Designing a nanobody against a Clostridium DUF2577 domain-containing protein

Target, the DUF2577 domain-containing protein: MDPYAKIIHSMRRQGAKNNPPGIYIGTITSPPPNLVIQVDDMPLYKDDILIADYLLSGYSRQVTITGGEGTAIEATNSDLNEGDTVVLMPTIDMQTWILLCKAVSL

Starting nanobody, numbered sequentially along the chain: QVQLQESGGGLVMTGGSLRLSCAVSGRTSDIKAFAWFRQAPGKEREFVSGMRAKYDYTYSADSVKDRFTISRDKTKNTVYLQMNSLKPEDTAVYYCAAQRSLLGFFFKPDDGYDYWGQGTQVTVSS

Folding the sequences together gives this model.
Amino acid sequence: MDPYAKIIHSMRRQGAKNNPPGIYIGTITSPPPNLVIQVDDMPLYKDDILIADYLLSGYSRQVTITGGEGTAIEATNSDLNEGDTVVLMPTIDMQTWILLCKAVSL
Amino acid sequence: QVQLQESGGGLVMTGGSLRLSCAVSGRTSDIKAFAWFRQAPGKEREFVSGMRAKYDYTYSADSVKDRFTISRDKTKNTVYLQMNSLKPEDTAVYYCAAQRSLLGFFFKPDDGYDYWGQGTQVTVSS
Repeated sequence: MDPYAKIIHSMRRQGAKNNPPGIYIGTITSPPPNLVIQVDDMPLYKDDILIADYLLSGYSRQVTITGGEGTAIEATNSDLNEGDTVVLMPTIDMQTWILLCKAVSL
Repeated sequence: QVQLQESGGGLVMTGGSLRLSCAVSGRTSDIKAFAWFRQAPGKEREFVSGMRAKYDYTYSADSVKDRFTISRDKTKNTVYLQMNSLKPEDTAVYYCAAQRSLLGFFFKPDDGYDYWGQGTQVTVSS
């Protein structure tokens, strides 16, 4: 079992009395632009998901280099691929699921 | 606001078939899923079958997955439950439900559904 799935199952058991779990683990089954992420037995579709902008292909930002001069471009090298394990957090009303990051087992 | 009204219940013999209808009225643009639940006397309400409102995805309880099929006709604004190979243990009041989230799937089935119908009785006899 995926270790993040074990954590989510434990949180679900404890929170069933009071609050829903805040963190869910999913697997990408279709990459952008037609994103589908499987969470347990439910596919989440792009209409259900907001993606953290740094996970999108082509995301970049300017950074100031300490001790040097000028600026540089920092670009993400984070593609969302089929089979990737991802971390999601639903909004409190559970109508929108925020895709926070990819996760890996070492 | 959404209103749900079930119909099509009744008495049916073991092995028979029945199709329940759920008339849906009101604004459905923010509905994420429809579902059928059932409650037998003296038992808790249980999930039967569900579907995503805008996507071709259905899911059913293991006890009915080979016998019951949920579907929707958007033109008639109606959700259906086709029940085949009925057994006496399928006897229950059947409820149509709708949710604006996926809370009912992931956390609390009864608390997660925003709209409920009044129910229709299905009785399966030998």

All structures and binding effects described here are computed predictions, and none is measured.

Round 1. What does Tyr57→Leu + Leu102→Thr + Phe107→Ser do to the starting nanobody? Prediction: the variant comes out far behind, with no reliable binding pose. In the starting design, Tyr57 of CDR2 hydrogen-bonds to the backbone of target Asp41 and rests against Met42 and Pro43. In CDR3, Leu102 touches target Met42 and Phe107 meets Pro20 and Pro21. Each replacement offers less nonpolar surface, a plausible shared cause. The starting design remains the incumbent.

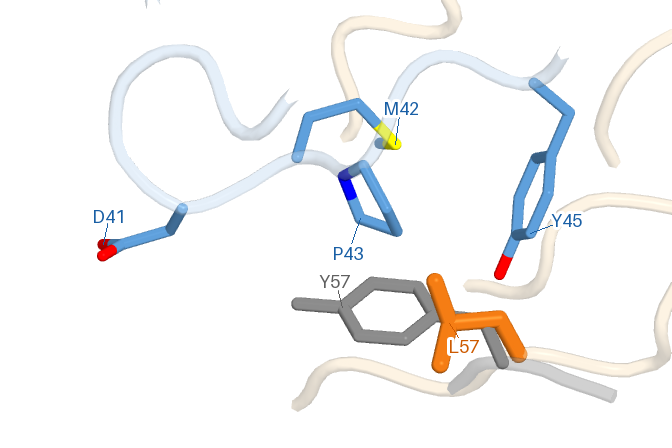
Tyr57→Leu on the earlier pose near target Asp41, Met42, Pro43 and Tyr45, with the old side chain gray, the new one orange and the target blue. Throughout, dashed lines are the polar contacts of just the one model drawn; the description keeps to bonds found in a majority of the models.

Round 2. How does Gln99→Met + Phe105→Ser + Phe106→Gly, all in CDR3, fare? Prediction: the modelled interface improves, and all three substitutions enter the incumbent. Phe105 lies against target Asp41 and Met42, and Phe106 against Tyr24, Val39, Met42 and Trp97, whereas their small replacements only graze the surface. Met99 reaches target Met42, where Gln99 had no lasting contact. The pose shifts: binder Tyr57 gains a hydrogen bond to target Gln38, Arg52 settles against Pro43, and Phe107 leaves Pro20 and Pro21. Shedding two rings may let the nanobody seat better, though no substitution is tested alone.

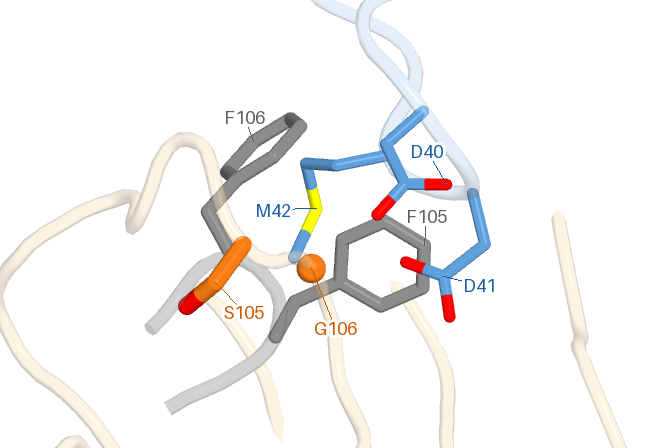
Phe105→Ser + Phe106→Gly beside target Asp40, Asp41 and Met42, with the old binder laid onto the new pose.

Round 3. What follows from Ser101→Gly + Phe107→Pro? Prediction: the pair is computed to be strongly unfavorable. Ser101 hydrogen-bonds to the backbone of target Asp93 and touches Met94, but glycine only brushes that loop. Phe107 now covers target Asp41 and Met42 and donates a backbone hydrogen bond to Asp41. Proline has no amide hydrogen to donate, and it ends up against target His9 and Arg13. Binder Tyr57 also loses its hydrogen bonds, suggesting that the disturbance spreads beyond CDR3.

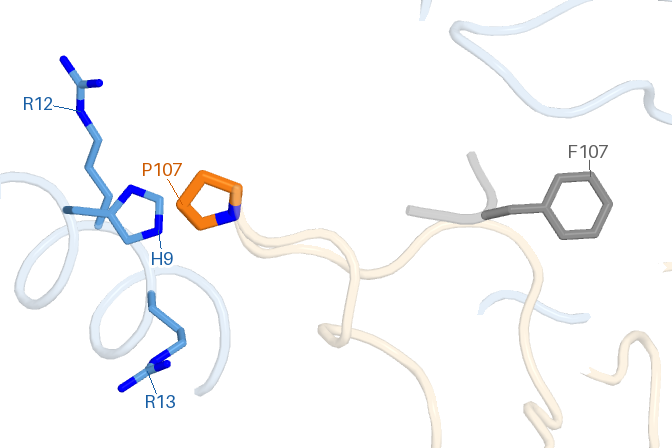
Phe107→Pro with target His9, Arg12 and Arg13, the old binder overlaid on the new pose.

Round 4. Where does Tyr57→Arg + Leu103→Phe + Gly106→Tyr leave the design? Prediction: it is far inferior by the score, and no dependable pose emerges. The incumbent's Tyr57 bonds to target Gln38 and Asp41, Leu103 rests on Met94, and Gly106 skims Asp41 and Met42. The new CDR3 rings may crowd the interface, or arginine may fail to stand in for tyrosine. This round cannot separate the two.

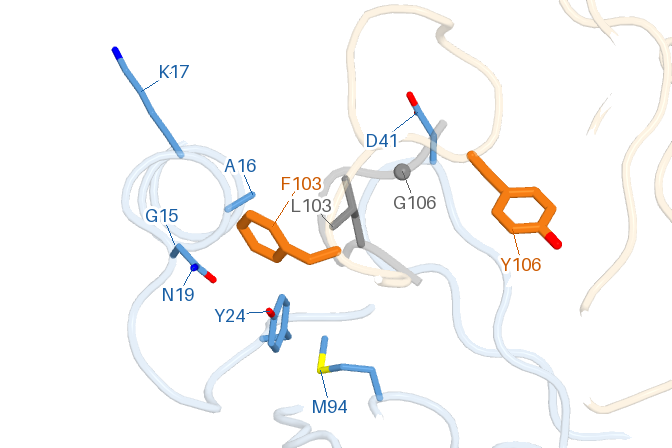
Leu103→Phe + Gly106→Tyr among target Gly15, Ala16, Lys17, Asn19, Tyr24, Asp41 and Met94.

Round 5. What is the effect of Ala33→Val in CDR1? Prediction: it comes out ahead and is carried forward. Alanine makes no consistent contact, while valine reaches target Met42, which binder Met99 stops touching. Binder Tyr59 gains a hydrogen bond to target Asp41, and Phe107 extends onto Pro43 while giving up its backbone bond to Asp41. The gain belongs to this one substitution, probably because a compact, branched side chain fits well against the nonpolar methionine.

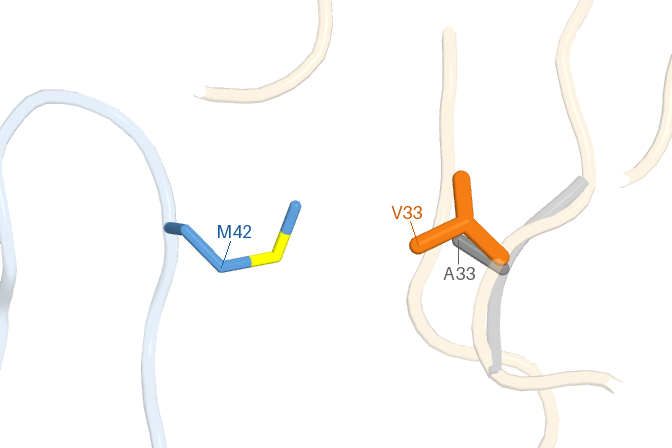
Ala33→Val next to target Met42, with the old binder superimposed on the new pose.

Round 6. What happens with Arg52→His + Leu102→Trp? Prediction: the modelled interface deteriorates sharply, leaving no credible pose. Arg52 forms a salt bridge with target Asp48, bonds to the Pro43 backbone, and lies along Pro43 and Tyr45. Leu102 nestles among target Met42, Leu44, Asp48 and Trp97, its backbone bonding to Met94 and Trp97. Histidine is shorter than arginine and mostly neutral, and tryptophan may overfill the leucine's space, so either could be responsible.

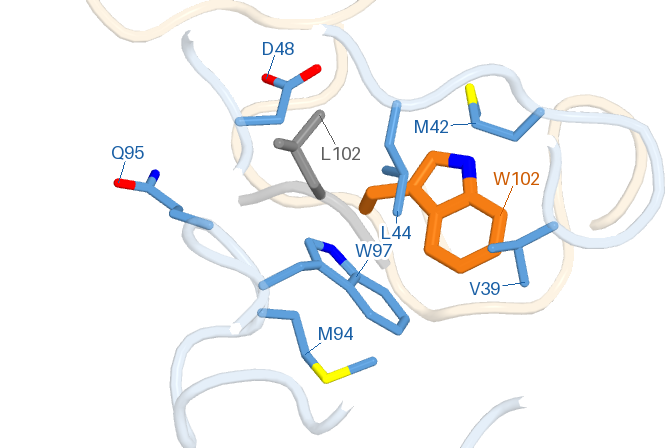
Leu102→Trp amid target Val39, Met42, Leu44, Asp48, Met94, Gln95 and Trp97.

Round 7. How does Phe107→Asp + Asp111→Gln compare with the incumbent? Prediction: it falls far behind. Phenylalanine covers target Asp41, Met42 and Pro43, whereas aspartate makes only a backbone hydrogen bond to His9. Position 111 has no stable contact in either form. The nanobody shifts toward the target's N-terminus, and binder Val33 and Arg52 let go of Met42 and Pro43, respectively. Replacing a ring with a negative charge beside target Asp41 is the likelier cause.

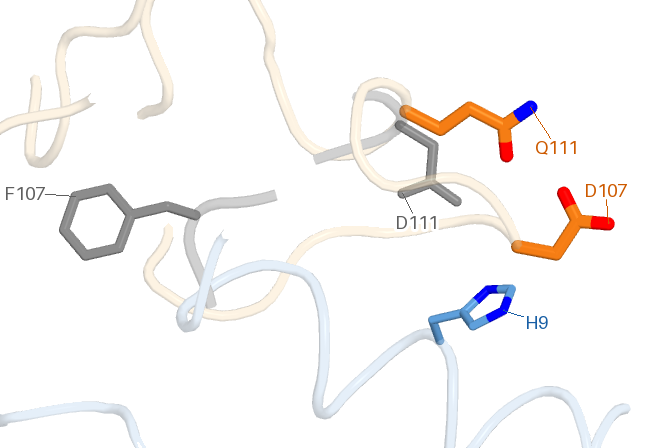
Phe107→Asp + Asp111→Gln and target His9, with the old binder placed on the new pose.

Round 8. What does Tyr57→Arg do by itself? Prediction: the substitution is computed to be highly unfavorable. Tyrosine's hydrogen bonds to target Gln38 and the Asp41 backbone, and its packing against Pro43, give way to a contact with Tyr45. Binder Val33 also loses target Met42. A positive charge might seem suited to this acidic surface, but the site appears to prefer a rigid ring with a hydroxyl. This substitution could be enough to explain round 4.

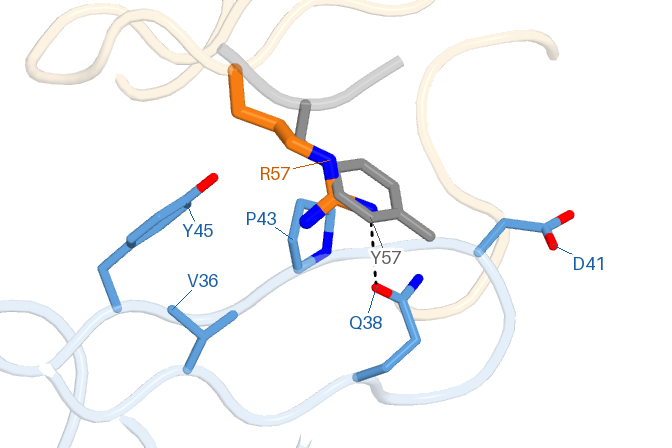
Tyr57→Arg with target Val36, Gln38, Asp41, Pro43 and Tyr45.

Round 9. What comes of Tyr55→Lys + Tyr59→Trp in CDR2? Prediction: the design is much inferior by the score and finds no convincing pose. Tyr55 lies against target Tyr45 and hydrogen-bonds to Asp47, while Tyr59 both touches and bonds to Asp41. Lysine could pair with an aspartate but has no flat face to offer, and tryptophan is bulkier and lacks the hydroxyl. Either change may matter.

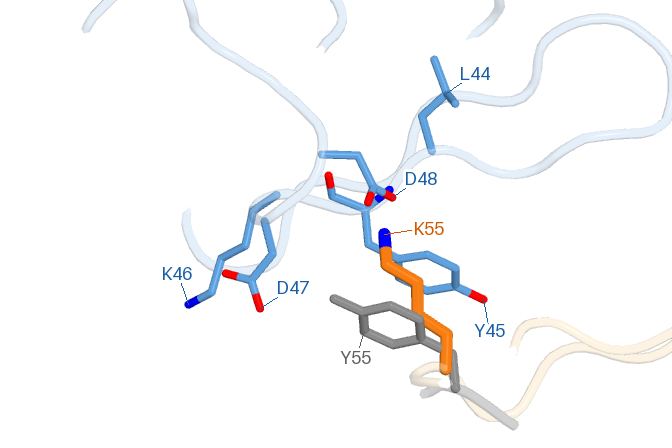
Tyr55→Lys on the earlier pose, beside target Leu44, Tyr45, Lys46, Asp47 and Asp48.

Round 10. How does the model respond to Asp30→Asn + Ser101→Trp + Phe107→Lys? Prediction: the interface deteriorates severely, and the nanobody cannot be placed with confidence. Asp30 only grazes target Gln95, so it seems the least likely cause. Tryptophan cannot reproduce the small hydroxyl group of Ser101, which bonds to the target Asp93 backbone. Lysine replaces the ring over target Met42 and Pro43 with a flexible, charged chain.

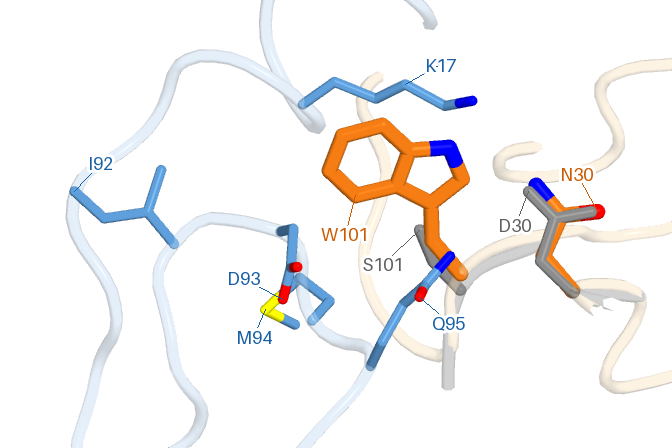
Ser101→Trp + Asp30→Asn on the earlier pose, near target Lys17, Ile92, Asp93, Met94 and Gln95.

Round 11. What about Leu102→Phe + Lys108→Pro? Prediction: this variant trails by a wide margin, without a trustworthy pose. Phenylalanine keeps position 102 nonpolar, but a rigid ring may not fit where leucine sits among target Met42, Leu44 and Trp97. Lys108 has no regular contact with the target, yet proline could reshape the loop right beside binder Phe107. The loss therefore cannot be assigned to position 102 alone.

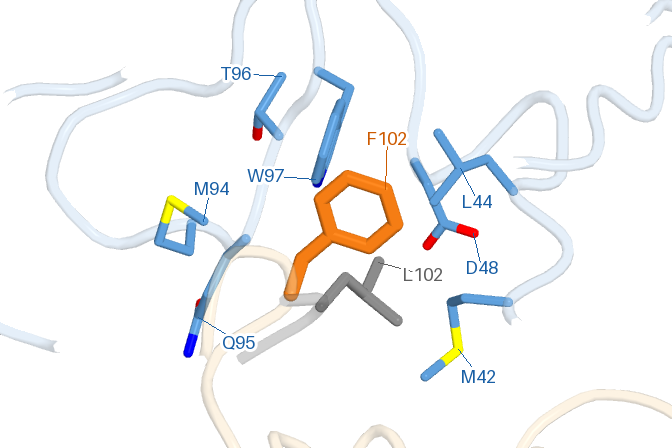
Leu102→Phe on the earlier pose, with target Met42, Leu44, Asp48, Met94, Gln95, Thr96 and Trp97.

Round 12. What results from Gly104→Phe + Gly106→Arg + Phe107→Trp? Prediction: the combination is computed to be very unfavorable. Where Gly104 only skims the surface, phenylalanine packs against target Tyr24, Val39, Met42, Leu44 and Trp97, and binder Lys108 gains a salt bridge to Asp41. However, Arg106 merely brushes target Met94, and Trp107 keeps Met42 but loses Asp41 and Pro43. Binder Val33, Arg52 and Tyr59 each lose a contact too. Added bulk in CDR3 seems to win new packing at the expense of the established fit.

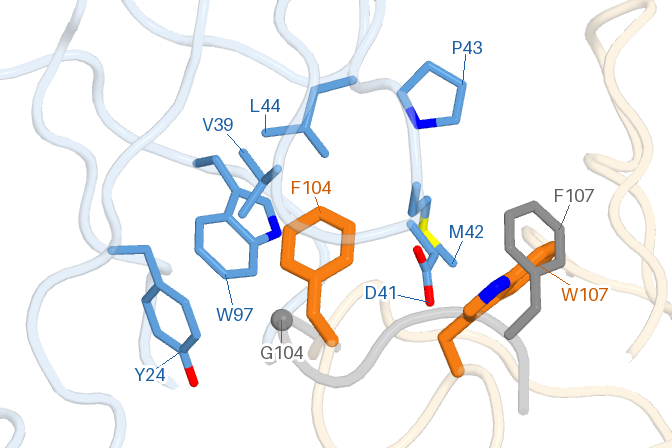
Gly104→Phe + Phe107→Trp with target Tyr24, Val39, Asp41, Met42, Pro43, Leu44 and Trp97.

Round 13. How does Arg52→His + Leu103→Phe + Phe107→Ser turn out? Prediction: it lands well behind the incumbent, with no reliable pose. The variant gives up both the arginine that pairs with target Asp48 and the ring that covers Asp41 through Pro43. It also enlarges the side chain facing target Met94. With these changes combined, the share of each is unknown.

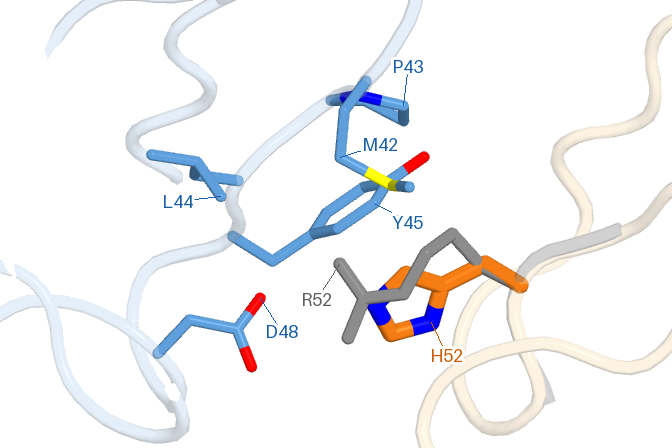
Arg52→His on the earlier pose, alongside target Met42, Pro43, Leu44, Tyr45 and Asp48.

Round 14. What is the outcome of Tyr55→Asn + Leu102→Asn + Gly112→Asp? Prediction: the modelled interface deteriorates greatly, and its pose becomes uncertain. Asparagine at 55 removes the ring lying against target Tyr45. At 102 it roughly matches leucine in size but brings a polar amide into largely nonpolar surroundings. Gly112 only brushes target Lys17, and any attraction that aspartate might add there does not offset the other changes.

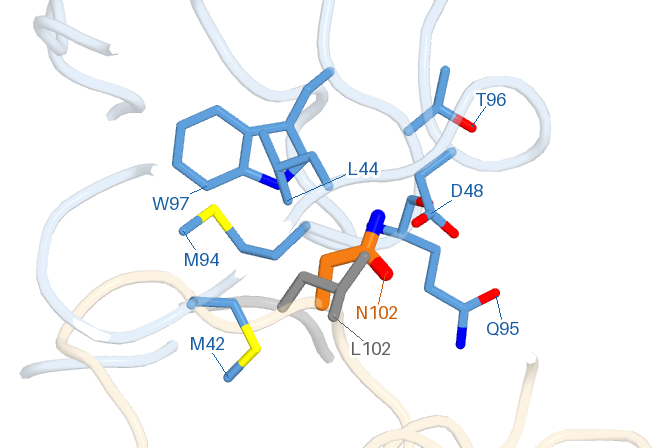
Leu102→Asn on the earlier pose, among target Met42, Leu44, Asp48, Met94, Gln95, Thr96 and Trp97.

Round 15. What does Leu103→Pro + Asp110→Thr bring to CDR3? Prediction: the pair is superior by the score, and the incumbent takes both substitutions. Leu103 rests on target Met94, while proline only lightly touches Met94 and Trp97. Neither residue at 110 holds a contact. Binder Phe107 regains its backbone hydrogen bond to target Asp41, but Tyr59 loses its bond to Asp41, and Lys32 and Arg100 each lose a contact with Gln95. These contacts do not explain the gain. Proline may stiffen the loop, or one less negative charge may suit an acidic site.

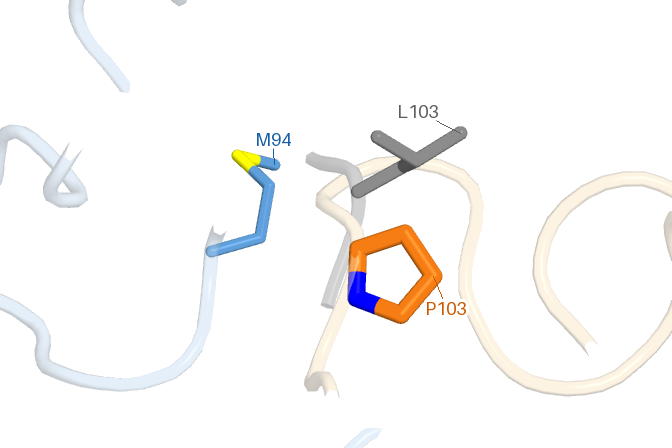
Leu103→Pro beside target Met94.

Round 16. How does Arg52→His + Asp111→Asn perform? Prediction: it is markedly inferior by the score. Histidine still touches target Tyr45, but a hydrogen bond to Asp48 replaces the salt bridge, and the contacts with Pro43 disappear. Asp111, which now rests against target Lys17, loses that contact as asparagine. Binder Val33 also slips off target Met42. Together with rounds 6 and 13, this suggests that arginine's reach and charge matter, although Arg52→His never appears alone.

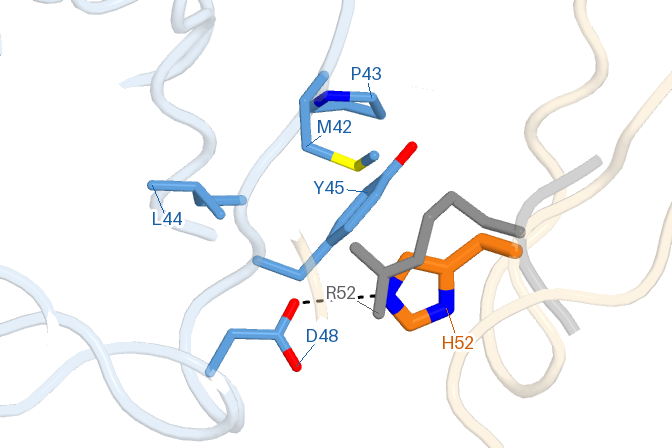
Arg52→His with target Met42, Pro43, Leu44, Tyr45 and Asp48.

Round 17. What does Arg52→Asp + Tyr59→His + Gly106→Phe produce? Prediction: the set is computed to be strongly unfavorable and yields no dependable pose. Aspartate at 52 would face target Asp48 with a like charge, turning attraction into probable repulsion. His59 offers a smaller ring than the tyrosine touching target Asp41, and Phe106 restores bulk removed in round 2. Charge reversal is a likely contributor, but it is not isolated.

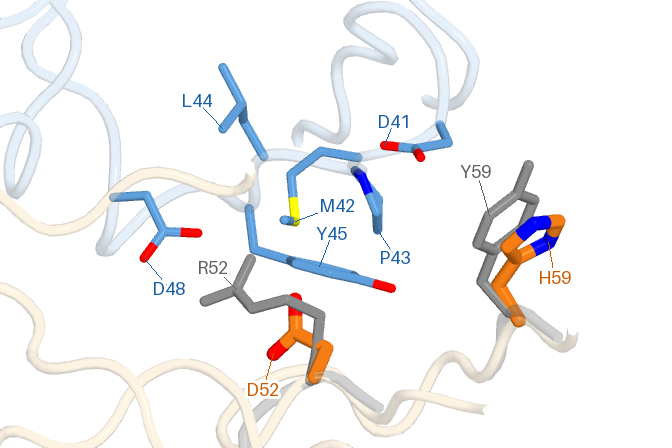
Arg52→Asp + Tyr59→His on the earlier pose, near target Asp41, Met42, Pro43, Leu44, Tyr45 and Asp48.

The best design overall is the incumbent from round 15, carrying Ala33→Val + Gln99→Met + Phe105→Ser + Phe106→Gly + Leu103→Pro + Asp110→Thr. It comes out far ahead of the starting nanobody in the prediction, and its interface is modelled with confidence.

Final nanobody: QVQLQESGGGLVMTGGSLRLSCAVSGRTSDIKVFAWFRQAPGKEREFVSGMRAKYDYTYSADSVKDRFTISRDKTKNTVYLQMNSLKPEDTAVYYCAAMRSLPGSGFKPTDGYDYWGQGTQVTVSS

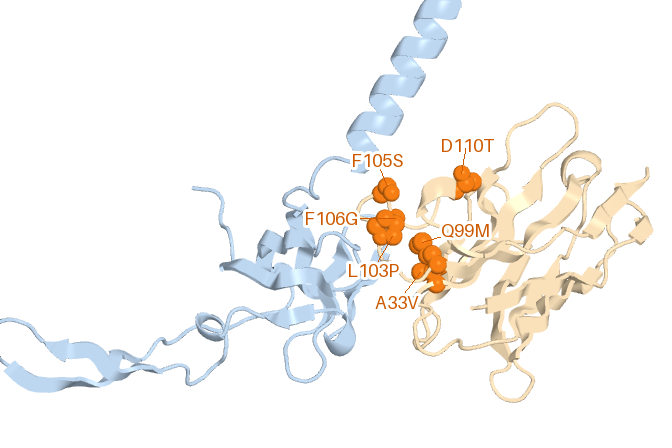
The whole final complex, with the target pale blue, the binder pale orange and the side chains that differ from the start as orange spheres.

The predictions favor a binder that grips the target from Asp41 to Asp48, along with the region from Met94 to Trp97. Around target Met42, they favor a compact valine at binder position 33, a leucine at 102 that also bonds through its backbone to Met94 and Trp97, and a phenylalanine at 107 covering Asp41 through Pro43. Target Asp48 is met by positive charges from binder Lys32 and Arg52. The CDR2 tyrosines supply rings and hydroxyls: Tyr55 for target Tyr45 and Asp47, Tyr57 for Gln38, Asp41 and Pro43, and Tyr59 for packing against Asp41. A small serine at 101 sits against target Met94, and binder Asp111 meets Lys17.

The predictions disfavor arginine at 57, shorter or acidic side chains at 52, and replacements for Leu102 or Phe107. They also favor keeping binder positions 103 to 106 small, even where a ring would add contacts. Only Ala33→Val and Tyr57→Arg are tested singly, so the other preferences are inferences from combined substitutions and modelled contacts.